How does a binder hold on to a surface where greasy side chains sit among charged ones? The target, an ArsR family transcriptional regulator from Desulfovibrionaceae, mixes leucine, isoleucine and methionine with arginine, glutamate and histidine. Covering such a site displaces water from nonpolar and polar groups alike.

The target sequence is: MNELAEGLKALADPTRLRLLNLLRNGELCVCDLTASLELPQPKVSRHLSYLKKERWVSGRRGGKWMYYTLSIPRHPILIRVMEALHDNLGSHEIAIADEARLRKYLKTKTSTHCG

The starting design is a 94-residue minibinder: QRPGYFLFLIINNTPRPGRGAAVQRGNATEEDLRDVRRSASRNIRELRELGALDRAQEDVREFRRNLGEFSREQRRLLRRFLREIRRDIRRELQ

Here is the predicted structure of the unmutated complex.
């Protein structure tokens, strides 16, 4: 019961839901995510750390940058919740706007890597 | 064009997840597909343990149906790749 509740609490925030939606695009670096959300990097990083703690995302270091991807939660109910979010978040108006900013940022990026 | 969650996990839950992104974007090389396939068997077995293989099969069918937006070359490579993934899933269902 506590594992399920802690997992669900990590999803109860608009910014964290927007991060999960953006990560449906595959692995992204913290810079891609901050540009897409138009939020300060320290705030985005704090949300990513919380999602990582609860196993909604996994992170890796690539040089001086952090990269994130969706992962699998352990609880069977949380897996179904993630499936529902993954498959349905993209139609939300805010999600569409975030995706558009991501596409624009990735097109105009001066580097093939973060930064 | 995005895979459903369980197919996403098969192609992106790898030690080197950047290869899965190439599949989703429609610019995967044959080497990218080999790298993804190398990890896919483990990911499929994990989904079996979670009771999710039927859903993964549906994700594969849906992604295959939506390949029309990719280039002709990508569609050919991905159709072969997805047929192999579907076969691997069927083996785990038996």
């Amino acid at each position: 019961m506590n594992e399920l509740a802690e997992g669900l609490k990590a999803l109860a925030d608009p910014t964290r839901l927007r991060l999960l939606n953006l990560l449906r695009n595959g692995e992204l670096c913290v810079c891609d995510l901050t540009a897409s959300l138009e939020l300060p990097q320290p705030k985005v990083s704090r949300h990513l750390s919380y999602l990582k703690k609860e196993r909604w995302v996994s992170g890796r270091r690539g040089g001086k940058w952090m990269y994130y991807t969706l992962s699998i939660p352990r609880h069977p109910i949380l897996i179904r919740v993630m499936e529902a979010l993954h498959d349905n978040l993209g139609s939300h108006e805010i999600a569409i706007a975030d995706e558009a900013r991501l596409r624009k940022y990735l097109k105009t990026k001066t580097s093939t890597h973060c930064g | 064009q995005r895979p459903g969650y369980f197919l996403f996990l098969i192609i992106n839950n790898t030690p080197r997840p950047g290869r899965g992104a190439a599949v989703q974007r429609g610019n995967a090389t044959e080497e990218d597909l080999r790298d993804v396939r190398r990890s896919a068997s483990r990911n499929i077995r994990e989904l079996r343990e979670l009771g999710a293989l039927d859903r993964a099969q549906e994700d594969v069918r849906e992604f295959r149906r939506n390949l029309g937006e990719f280039s002709r070359e990508q569609r050919r490579l991905l159709r072969r790749f997805l047929r192999e993934i579907r076969r691997d899933i069927r083996r785990e269902l038996q």

All structures and binding effects described here are computed, and none is measured.

How does Phe6→Met + Leu9→Pro alter the binder's interaction with the target? The predicted interaction is diminished, so the starting design stays. Met6 still lies against the target's Ile79 and Glu83, and Pro9 against its Ile72. Proline lacks the backbone NH that a helix uses and may strain the binder's first helix, though its effect cannot be separated from methionine's.

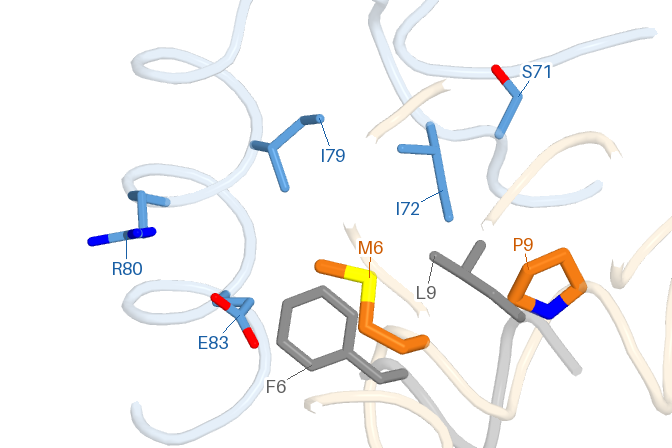
Phe6→Met + Leu9→Pro near target Ile72, Ile79 and Glu83, with old side chains gray, new ones orange and target residues blue. Each close-up shows one of several predicted models, with close polar atoms joined by dashes; the discussion ignores those that don't recur across predictions.

Following Pro3→Leu + Gln24→Leu, how does the binder compare with the starting design? It is predicted to bind comparably and is not kept. Position 3 only grazes target His86 either way. Binder residue 24 trades a hydrogen bond to the target's Arg24 backbone for packing against its Asn25, perhaps an even exchange.

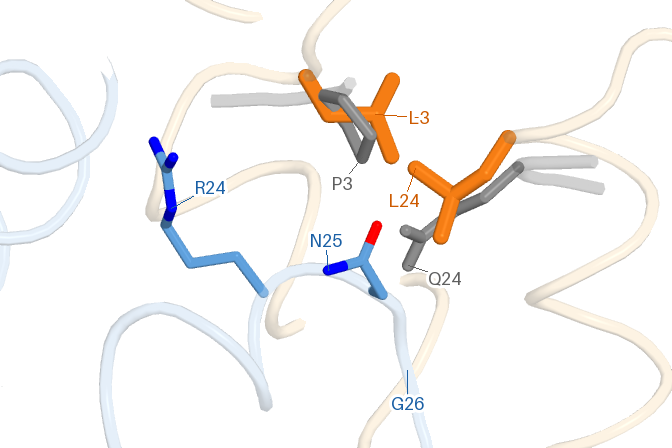
Gln24→Leu + Pro3→Leu, with target Arg24, Asn25 and Gly26.

Does Gly4→Ser + Glu46→Arg damage binding? It doesn't; predicted binding improves, and this mutant becomes the best design so far. Glu46 has no lasting contact, whereas Arg46 rests on target Ile72, as binder Asn43 now does too. Position 4 stays at the fringe. Arginine's long hydrocarbon stem may help cover the isoleucine, but neither substitution is tested alone.

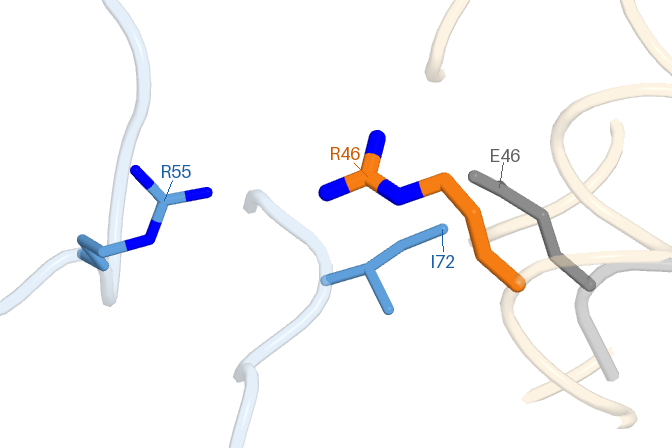
Glu46→Arg beside target Arg55 and Ile72.

What is Arg2→Lys + Asn12→Phe likely to do to binding? It is predicted to diminish it, and the pair is dropped. Lys2 keeps arginine's packing on target Arg24, hydrogen bond to Asn25 and salt bridge with Glu99. Phe12 loses only asparagine's faint contact with target Gly26 and Thr69. These small differences do not explain the decline.

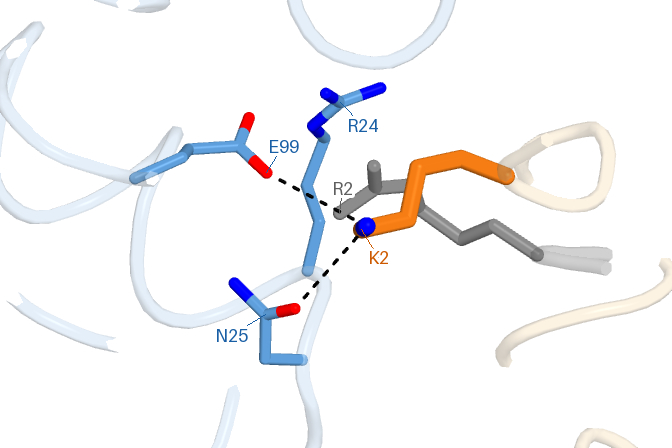
Arg2→Lys among target Arg24, Asn25 and Glu99.

How does Tyr5→Ala + Phe6→Ile change the interaction? It weakens in the model, so neither substitution is kept. Tyr5 spans the target's Ile79, Met82, Glu83 and His86, while alanine reaches only the last two. Ile6 also loses phenylalanine's contact with target Ile79. Removing both rings probably leaves the nonpolar part of this target helix poorly covered.

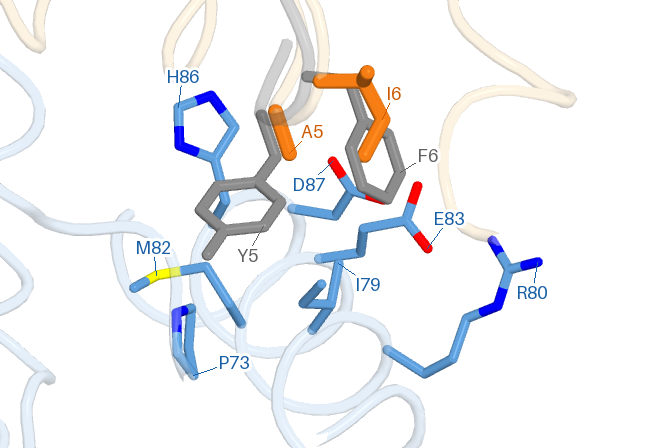
Tyr5→Ala + Phe6→Ile facing target Ile79, Met82, Glu83 and His86.

After Ser4→Gly + Arg16→Glu, how does the binder compare with the best design so far? It is predicted to bind better and takes over, retaining Arg46. The restored Gly4 just brushes target His86, and neither residue at position 16 makes a steady contact. Negative charge might suit this arginine-rich site from a distance, but the contacts at these positions offer no explanation.

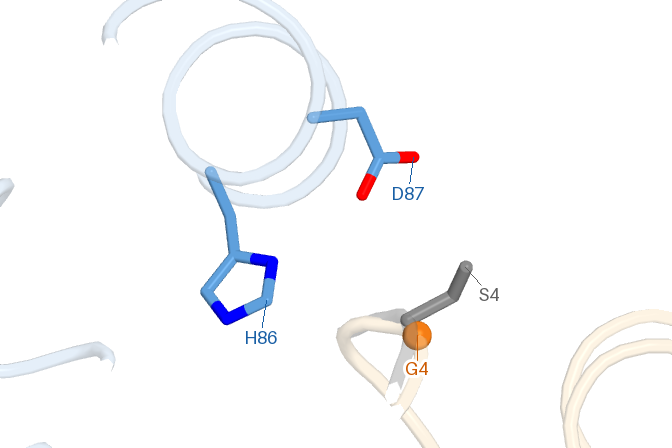
Ser4→Gly near target His86 and Asp87.

Does Arg2→Gln + Asn12→Ser harm binding? It does; predicted binding suffers greatly, and the mutant is discarded. Gln2 forms hydrogen bonds with the target's Arg24 backbone and His86, but gives up the bond to Asn25 and the salt bridge with Glu99. Ser12 loses asparagine's marginal contacts. The missing charge pair is a plausible cause, although position 12 may contribute.

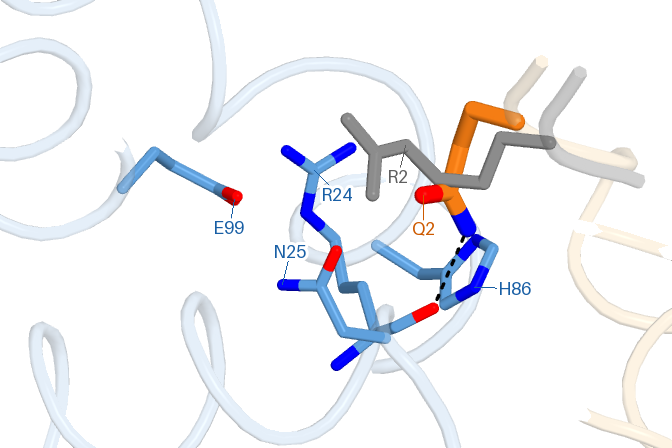
Arg2→Gln with target Arg24, Asn25, His86 and Glu99.

What is the likely effect of Arg2→Ser + Arg46→Met? Binding is expected to weaken, so both arginines stay. Met46 packs on target Ile72, which Arg46 only skims in the best design so far. Ser2 still touches target Arg24 but loses the links to Asn25 and Glu99. Whatever methionine adds seems too little to offset the short, neutral serine.

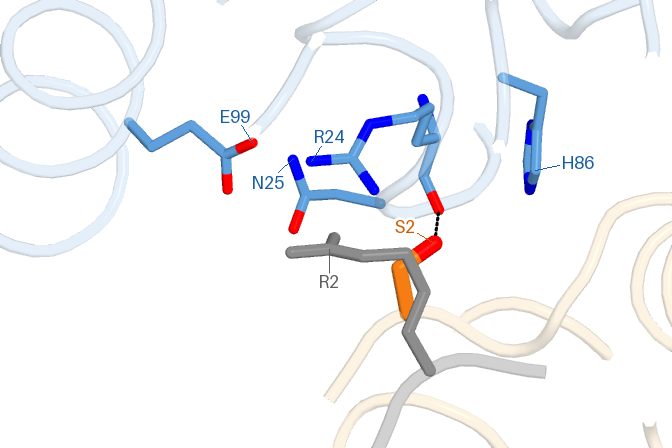
Arg2→Ser with target Arg24, Asn25, His86 and Glu99.

How does Leu9→Glu + Leu50→Arg alter the interaction? The computed interaction is sharply diminished, and both leucines stay. Glu9 keeps contact with target Ile72 but loses Ile79. Residue 50 shifts from the target's His75 and Pro76 to Ile72 and Ile79, bonding to the Pro73 backbone but approaching positively charged Arg74. Burying charges in a greasy patch, along with that repulsion, could account for the drop.

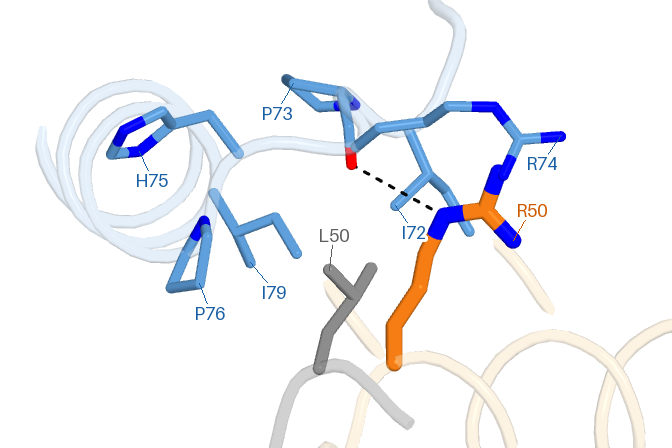
Leu50→Arg beside target Ile72, Pro73, Arg74 and Ile79.

With Arg2→Met + Tyr5→Asn, how does the binder measure up to the best design so far? It is predicted to bind far worse and is set aside. Met2 lies against target Arg24 and Asn25 but cannot form the salt bridge with Glu99. Asn5 keeps tyrosine's other packing partners but loses target Ile79. The lost charge and the lost ring may both matter.

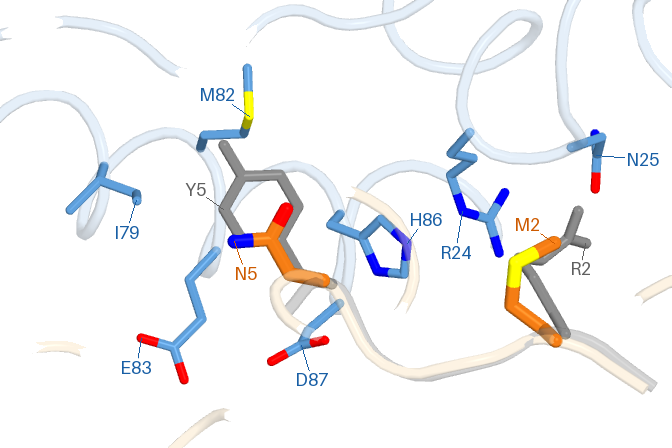
Tyr5→Asn + Arg2→Met with target Arg24, Ile79, His86 and Glu99.

Does Phe6→Tyr + Phe8→Gln impair binding? It doesn't; modelled binding improves, and both substitutions are carried forward. Tyr6 preserves the ring's packing on target Ile79 and Glu83 and adds a hydrogen bond to that glutamate. Gln8 replaces packing on target Arg24, Gly26 and Leu70 with hydrogen bonds to the Arg24 backbone and His86, while binder Tyr5 and Leu9 take over contact with Leu70. Together the changes appear to satisfy polar groups while keeping the leucine covered.

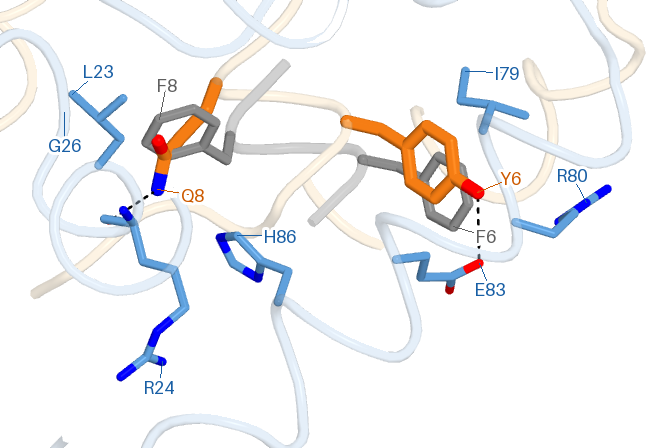
Phe8→Gln + Phe6→Tyr with target Arg24, Ile79, Glu83 and His86.

What is Asn13→Phe + Leu50→Tyr likely to do? It is predicted to weaken binding severely and is not adopted. Phe13 touches target Ser58 and Ser71 but forfeits asparagine's hydrogen bonds to Ser58 and the Leu70 backbone. Tyr50 keeps leucine's partners, adds target Ile72 and bonds to the backbone of Pro73 and Arg74. The lost bonds at position 13 or the extra bulk at 50 may outweigh those gains.

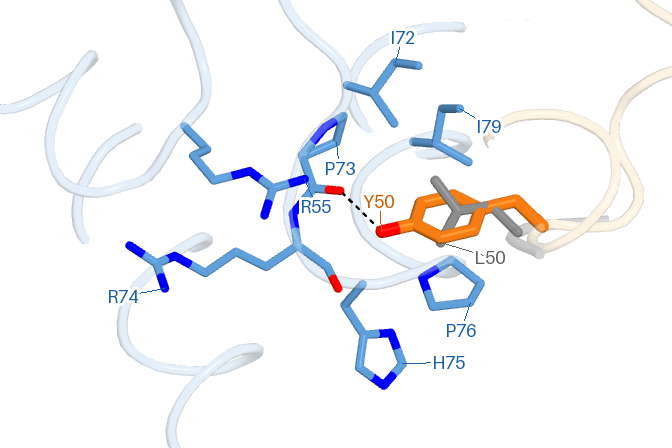
Leu50→Tyr against target Ile72 through Pro76 and Ile79.

How does Tyr5→Phe + Leu50→Ala affect the interaction? The predicted interaction is diminished, and the mutant is dropped. Phe5 holds on to target Met82, Glu83 and His86 but loses Leu70 and Ile79. Ala50 loses target His75 and picks up Arg80. Tyrosine's hydroxyl may help seat its ring, though the smaller residue at position 50 could equally be responsible.

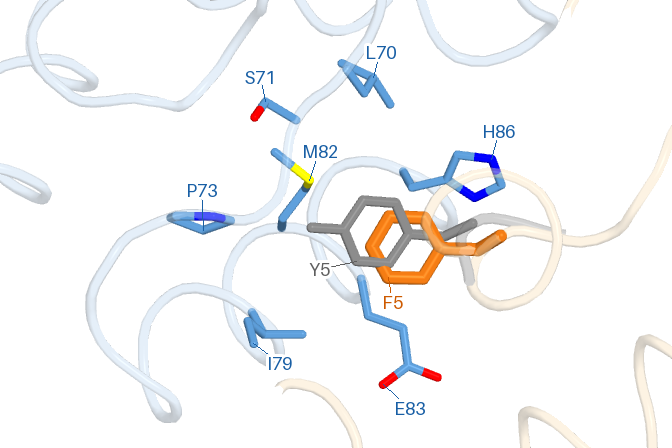
Tyr5→Phe among target Leu70, Ile79, Met82 and His86.

Following Pro15→Gln + Pro17→Asn, how does the binder compare with the best design so far? Its computed binding is comparable, and the prolines stay. Position 15 swaps a glancing contact with target Arg60 for one with Ser58. Asn17 loses proline's packing on target Tyr67 and only brushes Arg60. These loop side chains seem to contribute little.

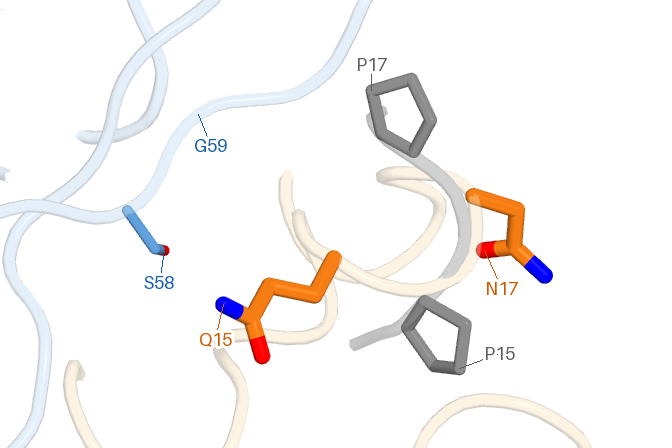
Pro17→Asn + Pro15→Gln near target Ser58 and Gly59, with the old binder laid onto the new pose.

Does Leu9→Gln + Thr14→Asp damage binding? It does; predicted binding suffers heavily, so neither is kept. Leu9 nestles against the target's Leu70, Ser71, Ile72 and Ile79, of which glutamine retains only Ile72. Asp14 loses threonine's hydrogen bonds to target Arg60 and makes no steady contact, despite its complementary charge. Both losses plausibly count.

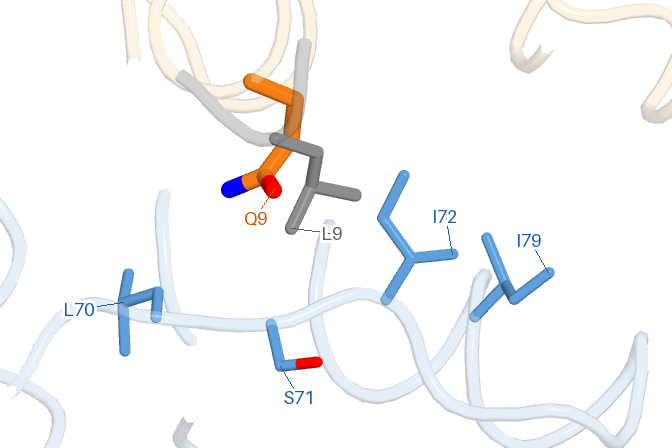
Leu9→Gln with target Leu70, Ser71, Ile72 and Ile79.

What is Leu50→Phe + Arg55→Pro likely to do to binding? It is expected to diminish it, and the pair is left behind. Phe50 touches more of the target's Ile72 to Pro76 stretch than leucine does. Binder Pro55, however, loses arginine's salt bridge with target Glu83 and most of its contact with Arg80. That loss, or proline's disturbance of the fourth helix, may outweigh the broader packing.

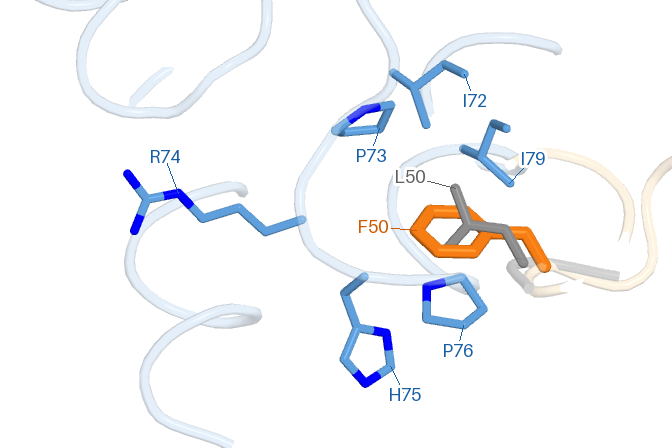
Leu50→Phe against target Ile72 through Pro76 and Ile79.

How does Leu9→Phe + Leu47→Gln alter the interaction? It is greatly diminished in the prediction, and the mutant is rejected. Of leucine's partners, Phe9 keeps only target Ile72, and binder Tyr5 loses target Ile79. Position 47 hardly meets the target either way. Shape as well as greasiness seems to matter at position 9, although Gln47 could also unsettle the binder's own fold.

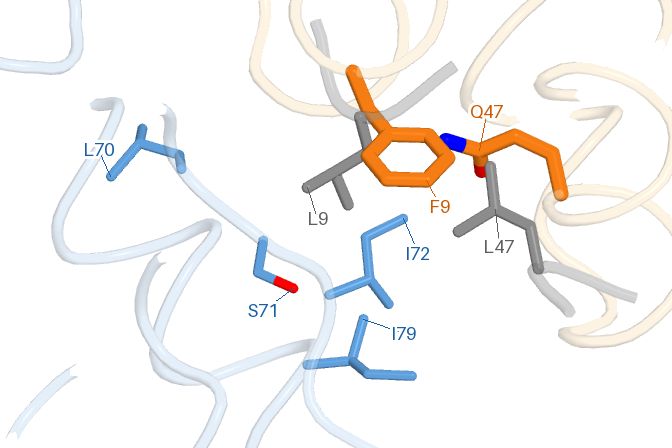
Leu9→Phe + Leu47→Gln with target Leu70, Ser71, Ile72 and Ile79.

Which design comes out best overall? It is the one carrying Phe6→Tyr + Phe8→Gln + Arg16→Glu + Glu46→Arg, which is predicted to bind far better than the starting design, with a confidently modelled interface.

Its sequence is: QRPGYYLQLIINNTPEPGRGAAVQRGNATEEDLRDVRRSASRNIRRLRELGALDRAQEDVREFRRNLGEFSREQRRLLRRFLREIRRDIRRELQ

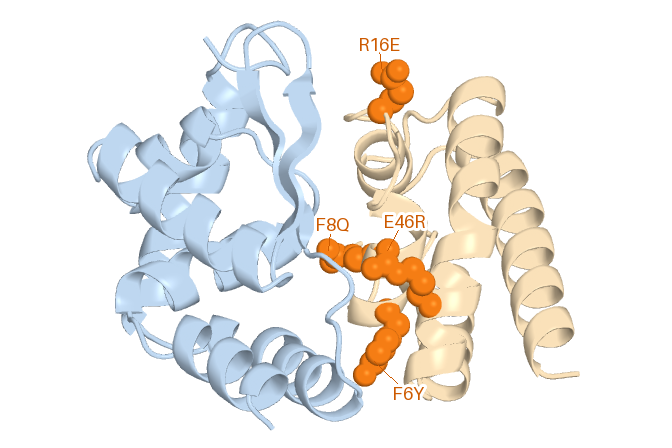
The final complex, with the target pale blue, the binder pale orange and side chains that differ from the start as orange spheres.

What does this target want from a binder? Because substitutions come in pairs, the preference at any one position is an inference. The predictions favor a nonpolar center, with binder Tyr5, Leu9 and Leu50 covering the target's Leu70, Ile72, Pro76, Ile79 and Met82. Around it they favor matched polar groups: binder Arg2 for target Glu99, Tyr6 and Arg55 for target Glu83, Gln8 for the target's Arg24 backbone and His86, and Asn13 and Thr14 for the target's strands. Binder Arg46 and Glu16 accompany gains, with less certain roles, while loop positions 3, 15 and 17 appear tolerant.

The predictions disfavor mutants that remove the charge at binder position 2, shrink Tyr5, strip the hydrogen bonds from positions 13 or 14, or put proline into a contacting helix. Every mutant that replaces Leu9 or Leu50 also fares worse, even when a larger side chain touches more of the target.